Interviewer: The target is a pentatricopeptide repeat-containing protein from Mesangiospermae.

Its sequence is: MPSADHYGIMVYLLGRAGRLDKAHGLIKSMPMRPNVGVWGALLLTCQLHSNVELGEIAAQHCIEMEPDSSGYCSLLANIYASAERWDDAKRLRKMMEETKLTKTPGCSWMEST

The starting minibinder is: SNMFKKVIDKLANLEGYNMEVLEELEDTLGIFNKKKGEDIYVLIYLKKLNDKDTLVLIAVIIDIDGKFDIRYKETIVKSADEVVKIVYDLINQ

Here is the predicted structure of the unmutated complex.
């Protein structure tokens, strides 16, 4: 049986090839809990293909698993910018600056909006 | 890699398989095959152990209307023919 790390490689390959809905479906079919590397693979490939909807989903999972990491919010902001979602990118970057000065959870603005 | 070039050439010549290379990296090959209403994805990851032996991970992902069947083998191979045989056997389990 493939490990969670092997699933991460599979998700990355599908997502890199632009099969992002298939990559997301594969994650949902996993027989064990996805680790942050699996969701990270989806997030990275969403940035490559400017997929906002799936990028938001992947980023939320990554941030919940590693709330002290600033890299996932940066990736999501890049996804917004690449999709010309400038207001969303600006709002997220503003929250990131404010969070750097406080110990609030990462992208909590996504849950409130 | 030379291994992946040989694997791609051999798979392209199999009747009934419409192979599309999704990604080719130094150590990773991703292939898509559509066969009678099934989406088949083949992941081949390799790590060269020495001049003769290569550790290979082969995963075949069969998508049947959103239900995934994952078939997997990790083994040592000496040739592209062995990789192709494993891919074929995994697809046709």
């Amino acid at each position: 049986m493939p490990s969670a790390d092997h699933y991460g490689i599979m998700v990355y390959l599908l997502g890199r090839a632009g099969r992002l809905d298939k990559a997301h479906g594969l994650i949902k079919s996993m027989p064990m809990r996805p680790n942050v590397g699996v969701w990270g693979a989806l997030l990275l490939t969403c940035q490559l293909h400017s997929n906002v909807e799936l990028g938001e989903i992947a980023a939320q999972h990554c941030i919940e698993m590693e709330p002290d990491s600033s890299g996932y919010c940066s990736l999501l902001a890049n996804i917004y910018a690449s999709a010309e979602r400038w207001d969303d990118a600006k709002r997220l970057r503003k929250m990131m600056e404010e969070t750097k000065l406080t110990k609030t959870p990462g992208c909590s603005w996504m849950e409130s909006t | 890699s030379n291994m992946f070039k040989k694997v791609i050439d051999k798979l392209a010549n199999l009747e009934g398989y419409n192979m599309e290379v999704l990604e080719e990296l130094e150590d990773t090959l991703g292939i898509f095959n559509k066969k009678k209403g099934e989406d088949i994805y083949v992941l081949i990851y390799l790590k060269k152990l020495n001049d003769k032996d290569t550790l290979v991970l082969i995963a075949v992902i069969i998508d049947i209307d959103g239900k995934f069947d994952i078939r997997y083998k990790e083994t040592i191979v000496k040739s592209a023919d062995e990789v192709v045989k494993i891919v074929y056997d995994l697809i046709n389990q």

Designer: All structures and binding effects here are predictions from modelled interfaces, not measurements.

Interviewer: The binder's Ile70, on the fifth strand, rests against target Met10 and Leu26. After I70V, does the binder attach better?

Designer: Yes, it is predicted to attach better. Val70 keeps target Met10 and trades Leu26 for Tyr7, so a shorter branched side chain may fit more comfortably against that helix. I70V is kept.

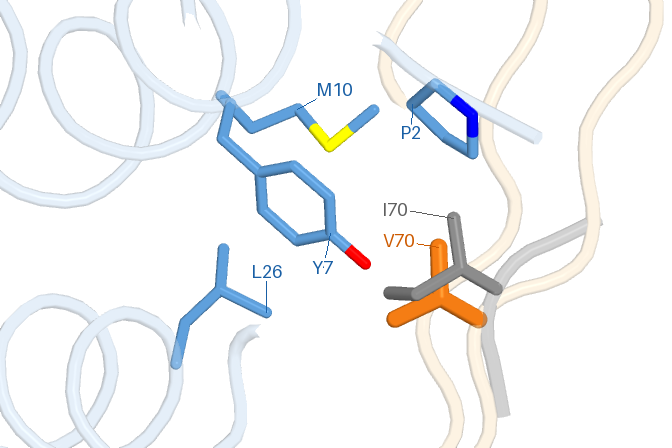
I70V, with the old side chain in gray, the new one in orange, and target Pro2, Tyr7, Met10 and Leu26 in blue. These views use one predicted model apiece and draw its polar contacts as dashes; a bond that most other predictions lack is treated as absent in the text.

Interviewer: On the same strand, Tyr72 touches target Met1, Pro2 and His6. Does Y72W compromise recognition?

Designer: No, predicted recognition improves. Trp72 has the same partners, and its broader ring probably covers them more fully. Y72W carries forward.

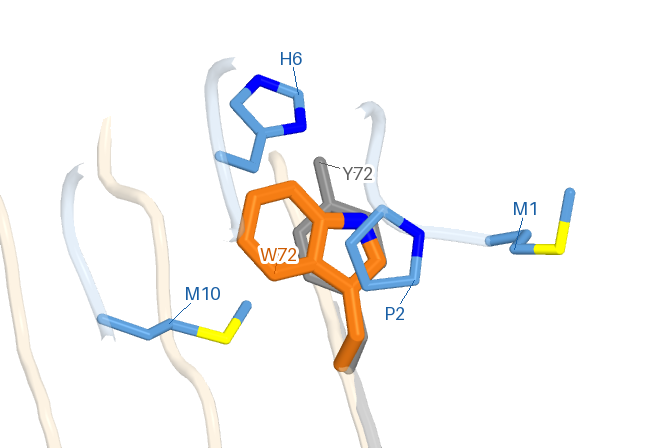
Y72W beside target Met1, Pro2, His6 and Met10.

Interviewer: Binder Val70 now leans on target Met10. Is the V70G version a better binder than the best design so far?

Designer: No, it is predicted to be poorer. Gly70 makes no lasting contact, the binder shifts, and its Ile61 also loses target Met10. Removing the side chain probably leaves a hollow that valine fills. Val70 stays.

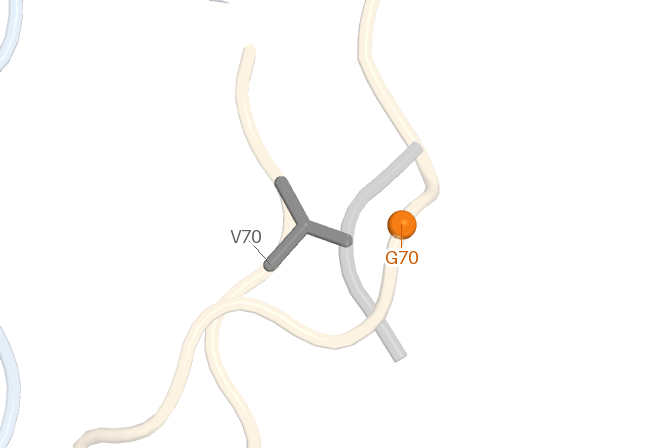
V70G, with the old binder laid onto the new pose and no target residue near enough to draw.

Interviewer: On the binder's fourth strand, Leu57 meets target His6 and Ala59 meets target Met10. What consequence do L57F and A59N have together?

Designer: Modelled binding becomes weaker. Phe57 reaches target Pro2 as well as His6, while Asn59 only grazes Pro2 and Met10. A polar amide may suit the greasy methionine poorly, but either mutation could be responsible. Neither is kept.

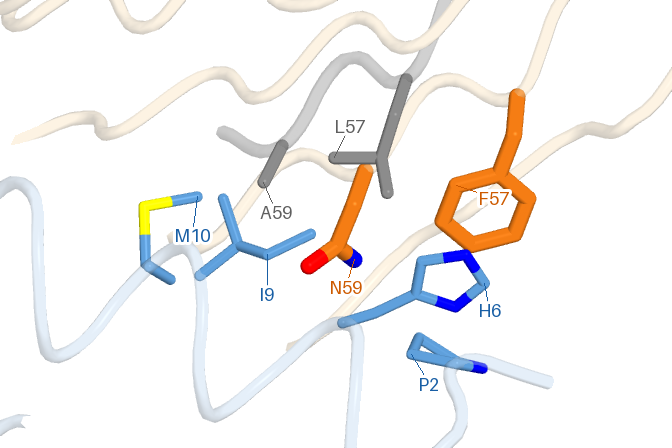
L57F and A59N near target Pro2, His6, Ile9 and Met10.

Interviewer: Glu74, on the binder's fifth strand, just brushes target His6. Which way does binding move with E74I?

Designer: Sharply downward, in the prediction. Ile74 settles against that histidine, while binder Leu57 loses it. Isoleucine may displace its neighbour, or the acid's charge may matter, though the contacts hardly explain so large a drop. Glu74 stays.

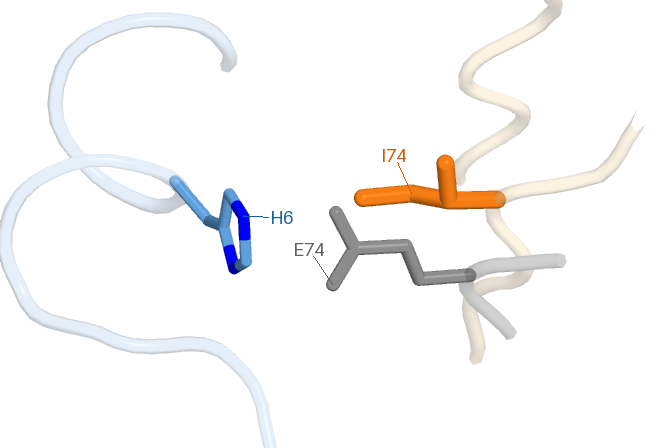
E74I beside target His6.

Interviewer: Binder Asn2, in the first helix, has no stable target contact, while Glu23, on the first strand, lies against target Arg16 in a salt bridge. Is a design with N2I and E23D worse at binding?

Designer: No, it is predicted to be better, and both carry forward. Ile2 stays off the target, Asp23 keeps the bridge, and binder Leu22 gains contact with target Leu13 and a backbone hydrogen bond to Arg16. The shorter acid may draw the strand closer, but the two mutations' effects cannot be separated.

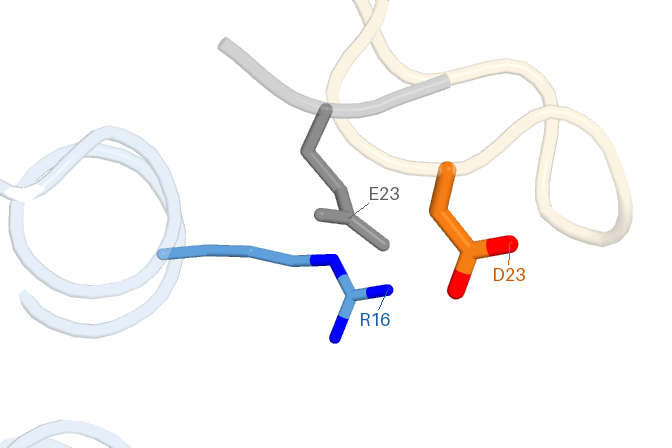
E23D beside target Arg16, with the old binder laid onto the new pose.

Interviewer: Binder Asp23 holds that bridge, and Glu38, on the third strand, has no regular partner on the target. After D23K and E38D, does the binder attach better?

Designer: No, it is expected to attach less well. Lys23 only skims target Arg16, and both the bridge and the backbone hydrogen bond disappear. Asp38 remains out of contact. Placing a positive charge beside arginine is the likelier cause, and both mutations are dropped.

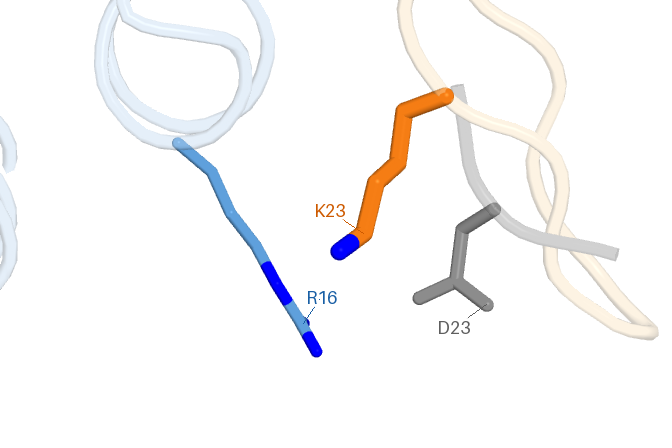
D23K beside target Arg16, with the old binder laid onto the new pose.

Interviewer: Phe68, on the binder's fifth strand, covers target Gly25, Leu26 and Ser29. Does F68W compromise recognition?

Designer: Yes, predicted recognition suffers. Trp68 keeps those partners and adds target Lys22, so lost contacts are not the explanation. The double ring may be too bulky to lie comfortably on this helix. Phe68 remains.

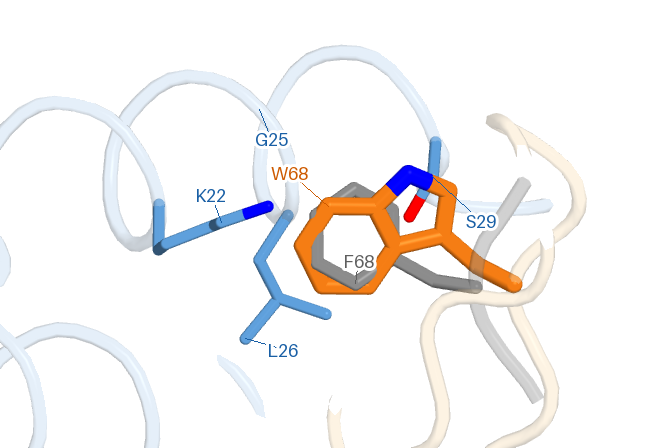
F68W against target Lys22, Gly25, Leu26 and Ser29.

Interviewer: Binder Leu22, on the first strand, touches target Leu13 and Ala17, and its backbone bonds to Arg16. Binder Trp72 covers target Pro2, His6 and Met10. Do L22G and W72Y make a better binder?

Designer: No, a poorer one is predicted. Gly22 loses hold of the target, and Tyr72 retains only Pro2. Both changes remove nonpolar surface, and the earlier gain from Y72W suggests that reversing it accounts for some of the loss. Neither is kept.

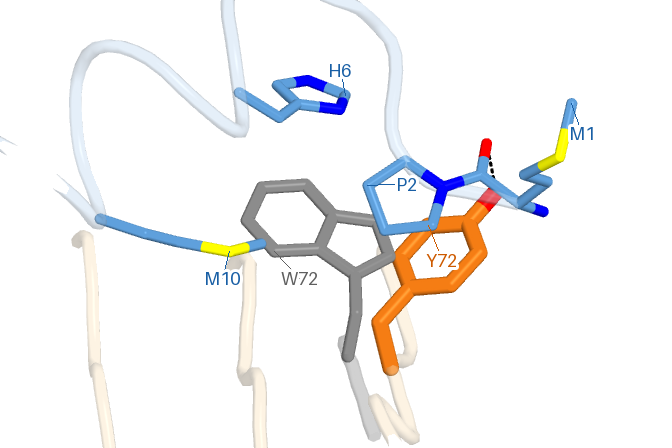
W72Y near target Met1, Pro2, His6 and Met10.

Interviewer: Binder Gly30, on the second strand, makes no lasting contact, and Phe68 still lies over target Gly25, Leu26 and Ser29. What do G30T and F68Y do to binding?

Designer: Predicted binding becomes stronger, making this the best design so far. Thr30 reaches target Ala17, and Tyr68 keeps the ring's partners. Nearby, binder Leu22 trades target Leu13 and its Arg16 hydrogen bond for contact with Arg19. Threonine may fill a small gap, and tyrosine's hydroxyl may suit a partly exposed site, but neither can be credited alone.

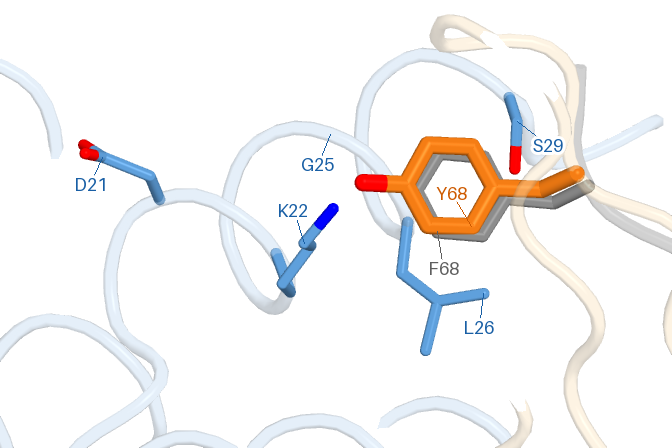
F68Y beside target Asp21, Lys22, Gly25, Leu26 and Ser29.

Interviewer: Leu25, in a binder loop, rests on target Arg16, while Leu46, on the binder's third strand, is out of contact. In which direction do L25E and L46R move binding?

Designer: There is no clear predicted change. Glu25 forms a salt bridge with target Arg16, and Arg46 finds no partner. That target arginine already pairs with binder Asp23, so another acid may add little. The pair is not adopted.

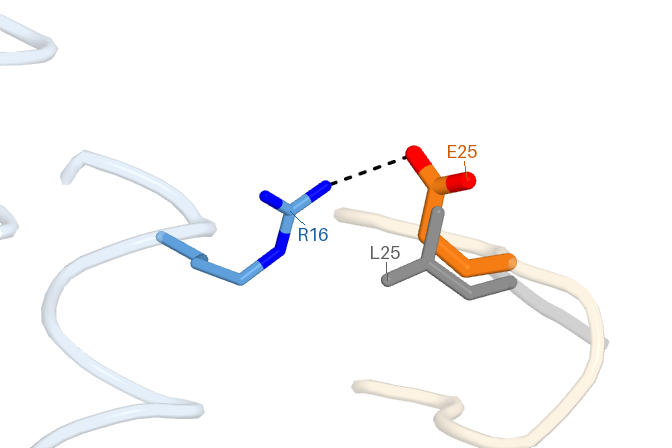
L25E beside target Arg16.

Interviewer: Binder Tyr45 and Leu55, on the third and fourth strands, lack consistent target contacts. Is the design with Y45N and L55K worse at binding?

Designer: No, it is computed to be about equivalent. Asn45 meets target Ile9, while Lys55 stays clear. A small polar group probably gains little from touching isoleucine. Neither carries forward.

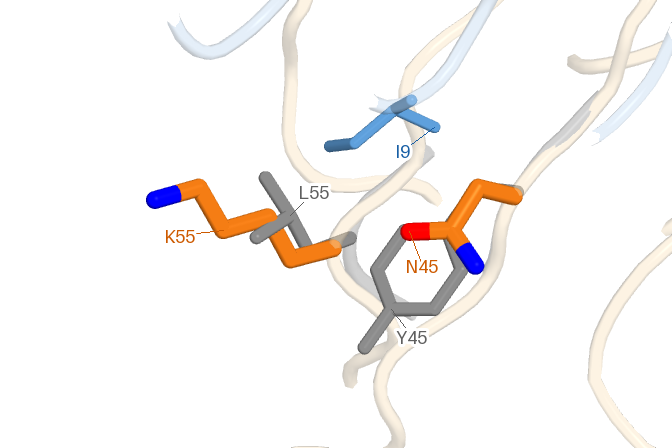
Y45N and L55K, with target Ile9.

Interviewer: Binder Thr30 sits against target Ala17. After T30H, does the binder attach better?

Designer: No, it is predicted to attach far less well. His30 loses the alanine and only brushes target Arg19, while binder Asp23 no longer lies snugly against target Arg16. The ring is probably too large for a space that accepts threonine. Thr30 stays.

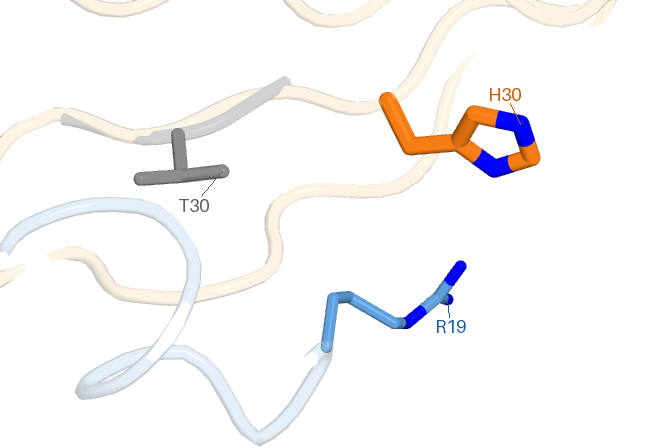
T30H near target Arg19, with the old binder laid onto the new pose.

Interviewer: On the binder's third strand, Tyr41 touches target Leu14, Arg19 and Lys22, with a hydrogen bond to the arginine. Binder Leu43 meets target Met10, Leu13 and Leu14. Do Y41Q and L43F compromise recognition?

Designer: Yes, severely, according to the prediction. Gln41 keeps target Leu14 and the hydrogen bond, but no longer lies along Arg19 and Lys22. Phe43 keeps the same partners, while binder Leu22 and Asp23 lose contacts. Losing the tyrosine ring, crowding the centre, or both could explain it. Both are dropped.

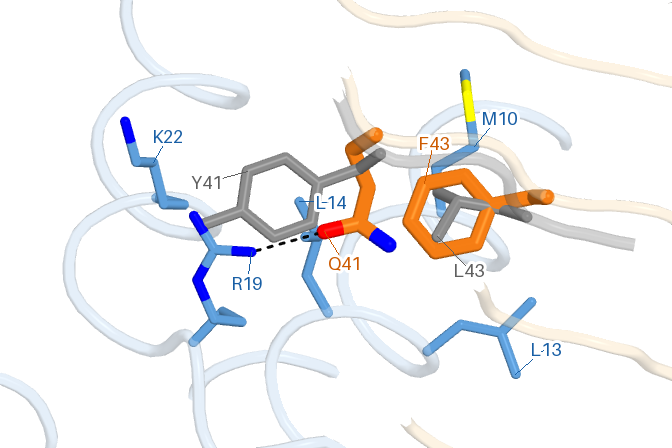
Y41Q and L43F among target Met10, Leu13, Leu14, Arg19 and Lys22.

Interviewer: Binder Leu22 now contacts target Ala17 and Arg19. Is the L22F version a better binder than the best design so far?

Designer: No, it is modelled as poorer. Phe22 touches the same residues, so the contacts leave the cause open. A rigid, flat ring may fit less well than leucine's branched tip. Leu22 stays.

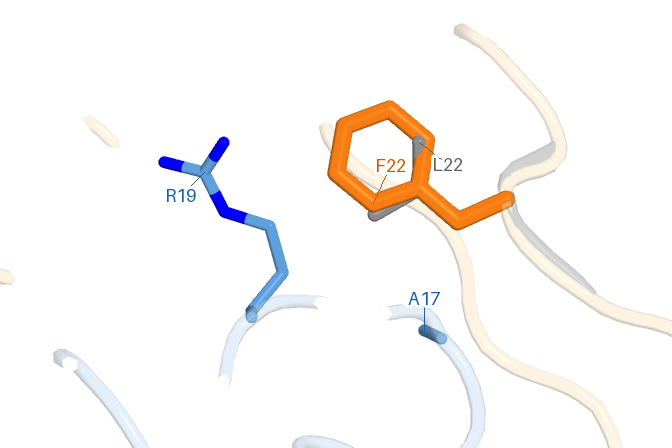
L22F against target Ala17 and Arg19.

Interviewer: Binder Met3, in the first helix, is off the interface, and Ile44, on the third strand, grazes target Leu13. What follows from M3L and I44V?

Designer: Predicted binding is essentially unchanged. Leu3 remains out of contact and Val44 still grazes that leucine, although binder Tyr45 now reaches target Ile9. These conservative swaps probably alter too little of the binding surface to matter, and neither is kept.

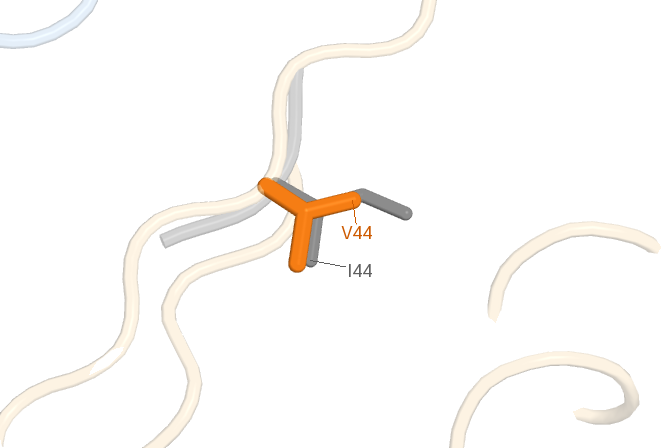
I44V, with no target residue near enough to draw.

Interviewer: Thr28, on the binder's second strand, leans on target Leu13. Which way does T28N move binding?

Designer: Neither way appreciably, in the prediction. Asn28 keeps that contact, though binder Asp23 sits less closely against target Arg16. The site seems to accept either small polar side chain. Thr28 is retained.

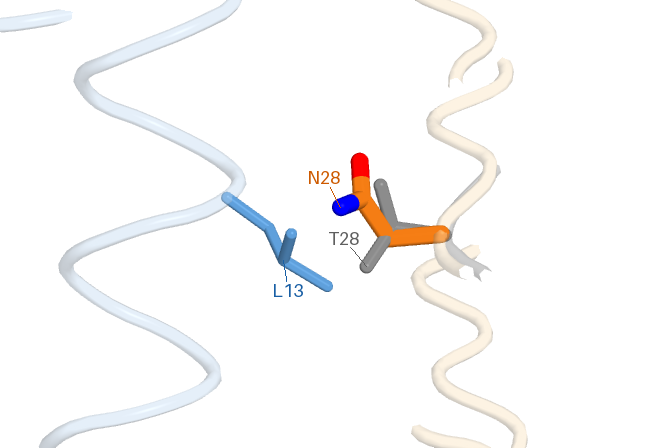
T28N beside target Leu13.

Interviewer: Binder Leu57 now only skims target His6 and Ile9. Is L57Y worse at binding than the best design so far?

Designer: No, the two are predicted to be on par. Tyr57 rests against target His6 and Met10, but the cost of accommodating its ring may offset the closer contact. Leu57 stays.

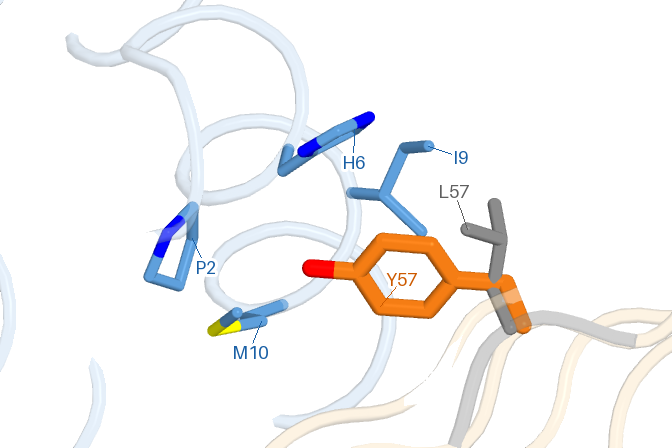
L57Y near target Pro2, His6, Ile9 and Met10.

Interviewer: Which design is best overall?

Designer: The one carrying N2I, E23D, G30T, F68Y, I70V and Y72W. It is predicted to bind far better than the start, with a confidently modelled interface.

Its sequence is: SIMFKKVIDKLANLEGYNMEVLDELEDTLTIFNKKKGEDIYVLIYLKKLNDKDTLVLIAVIIDIDGKYDVRWKETIVKSADEVVKIVYDLINQ

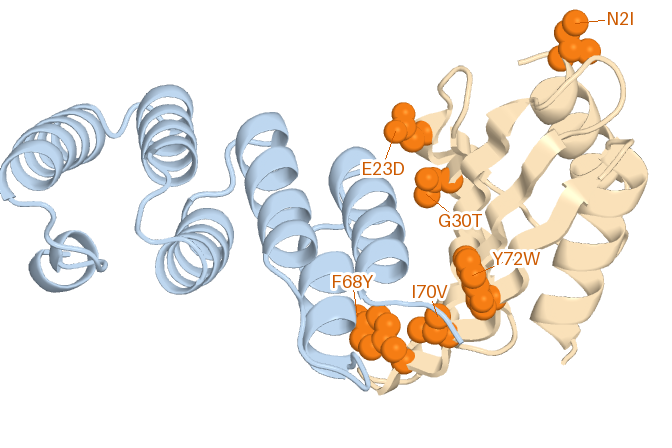
The whole final complex, with the target in pale blue, the binder in pale orange and side chains that differ from the start as orange spheres.

Interviewer: What does this target want from a binder?

Designer: The predictions favor a sheet with a nonpolar centre laid across the target's helices. Binder Leu43, Ala59, Ile61 and Val70 gather around target Met10, with valine preferred to isoleucine or glycine at 70. Aromatic rings flank that centre: Trp72 over target Met1, Pro2 and His6, Tyr68 over target Gly25, Leu26 and Ser29, and Tyr41 along target Leu14, Arg19 and Lys22.

They also favor modest side chains, binder Leu22 and Thr30, beside target Ala17, and acids opposite the positive charges: Asp23 for target Arg16, and Asp39 and Asp63 for target Lys22.

In the binder, they argue against phenylalanine at 22, tryptophan at 68, glycine at 70, and especially histidine at 30 or isoleucine in place of Glu74. Glycine at 22, lysine at 23, asparagine at 59, and glutamine at 41 with phenylalanine at 43 are also suspect, though that evidence comes from paired mutations. Overall, the predictions favor matching each site's size and charge over simply adding bulk or contacts.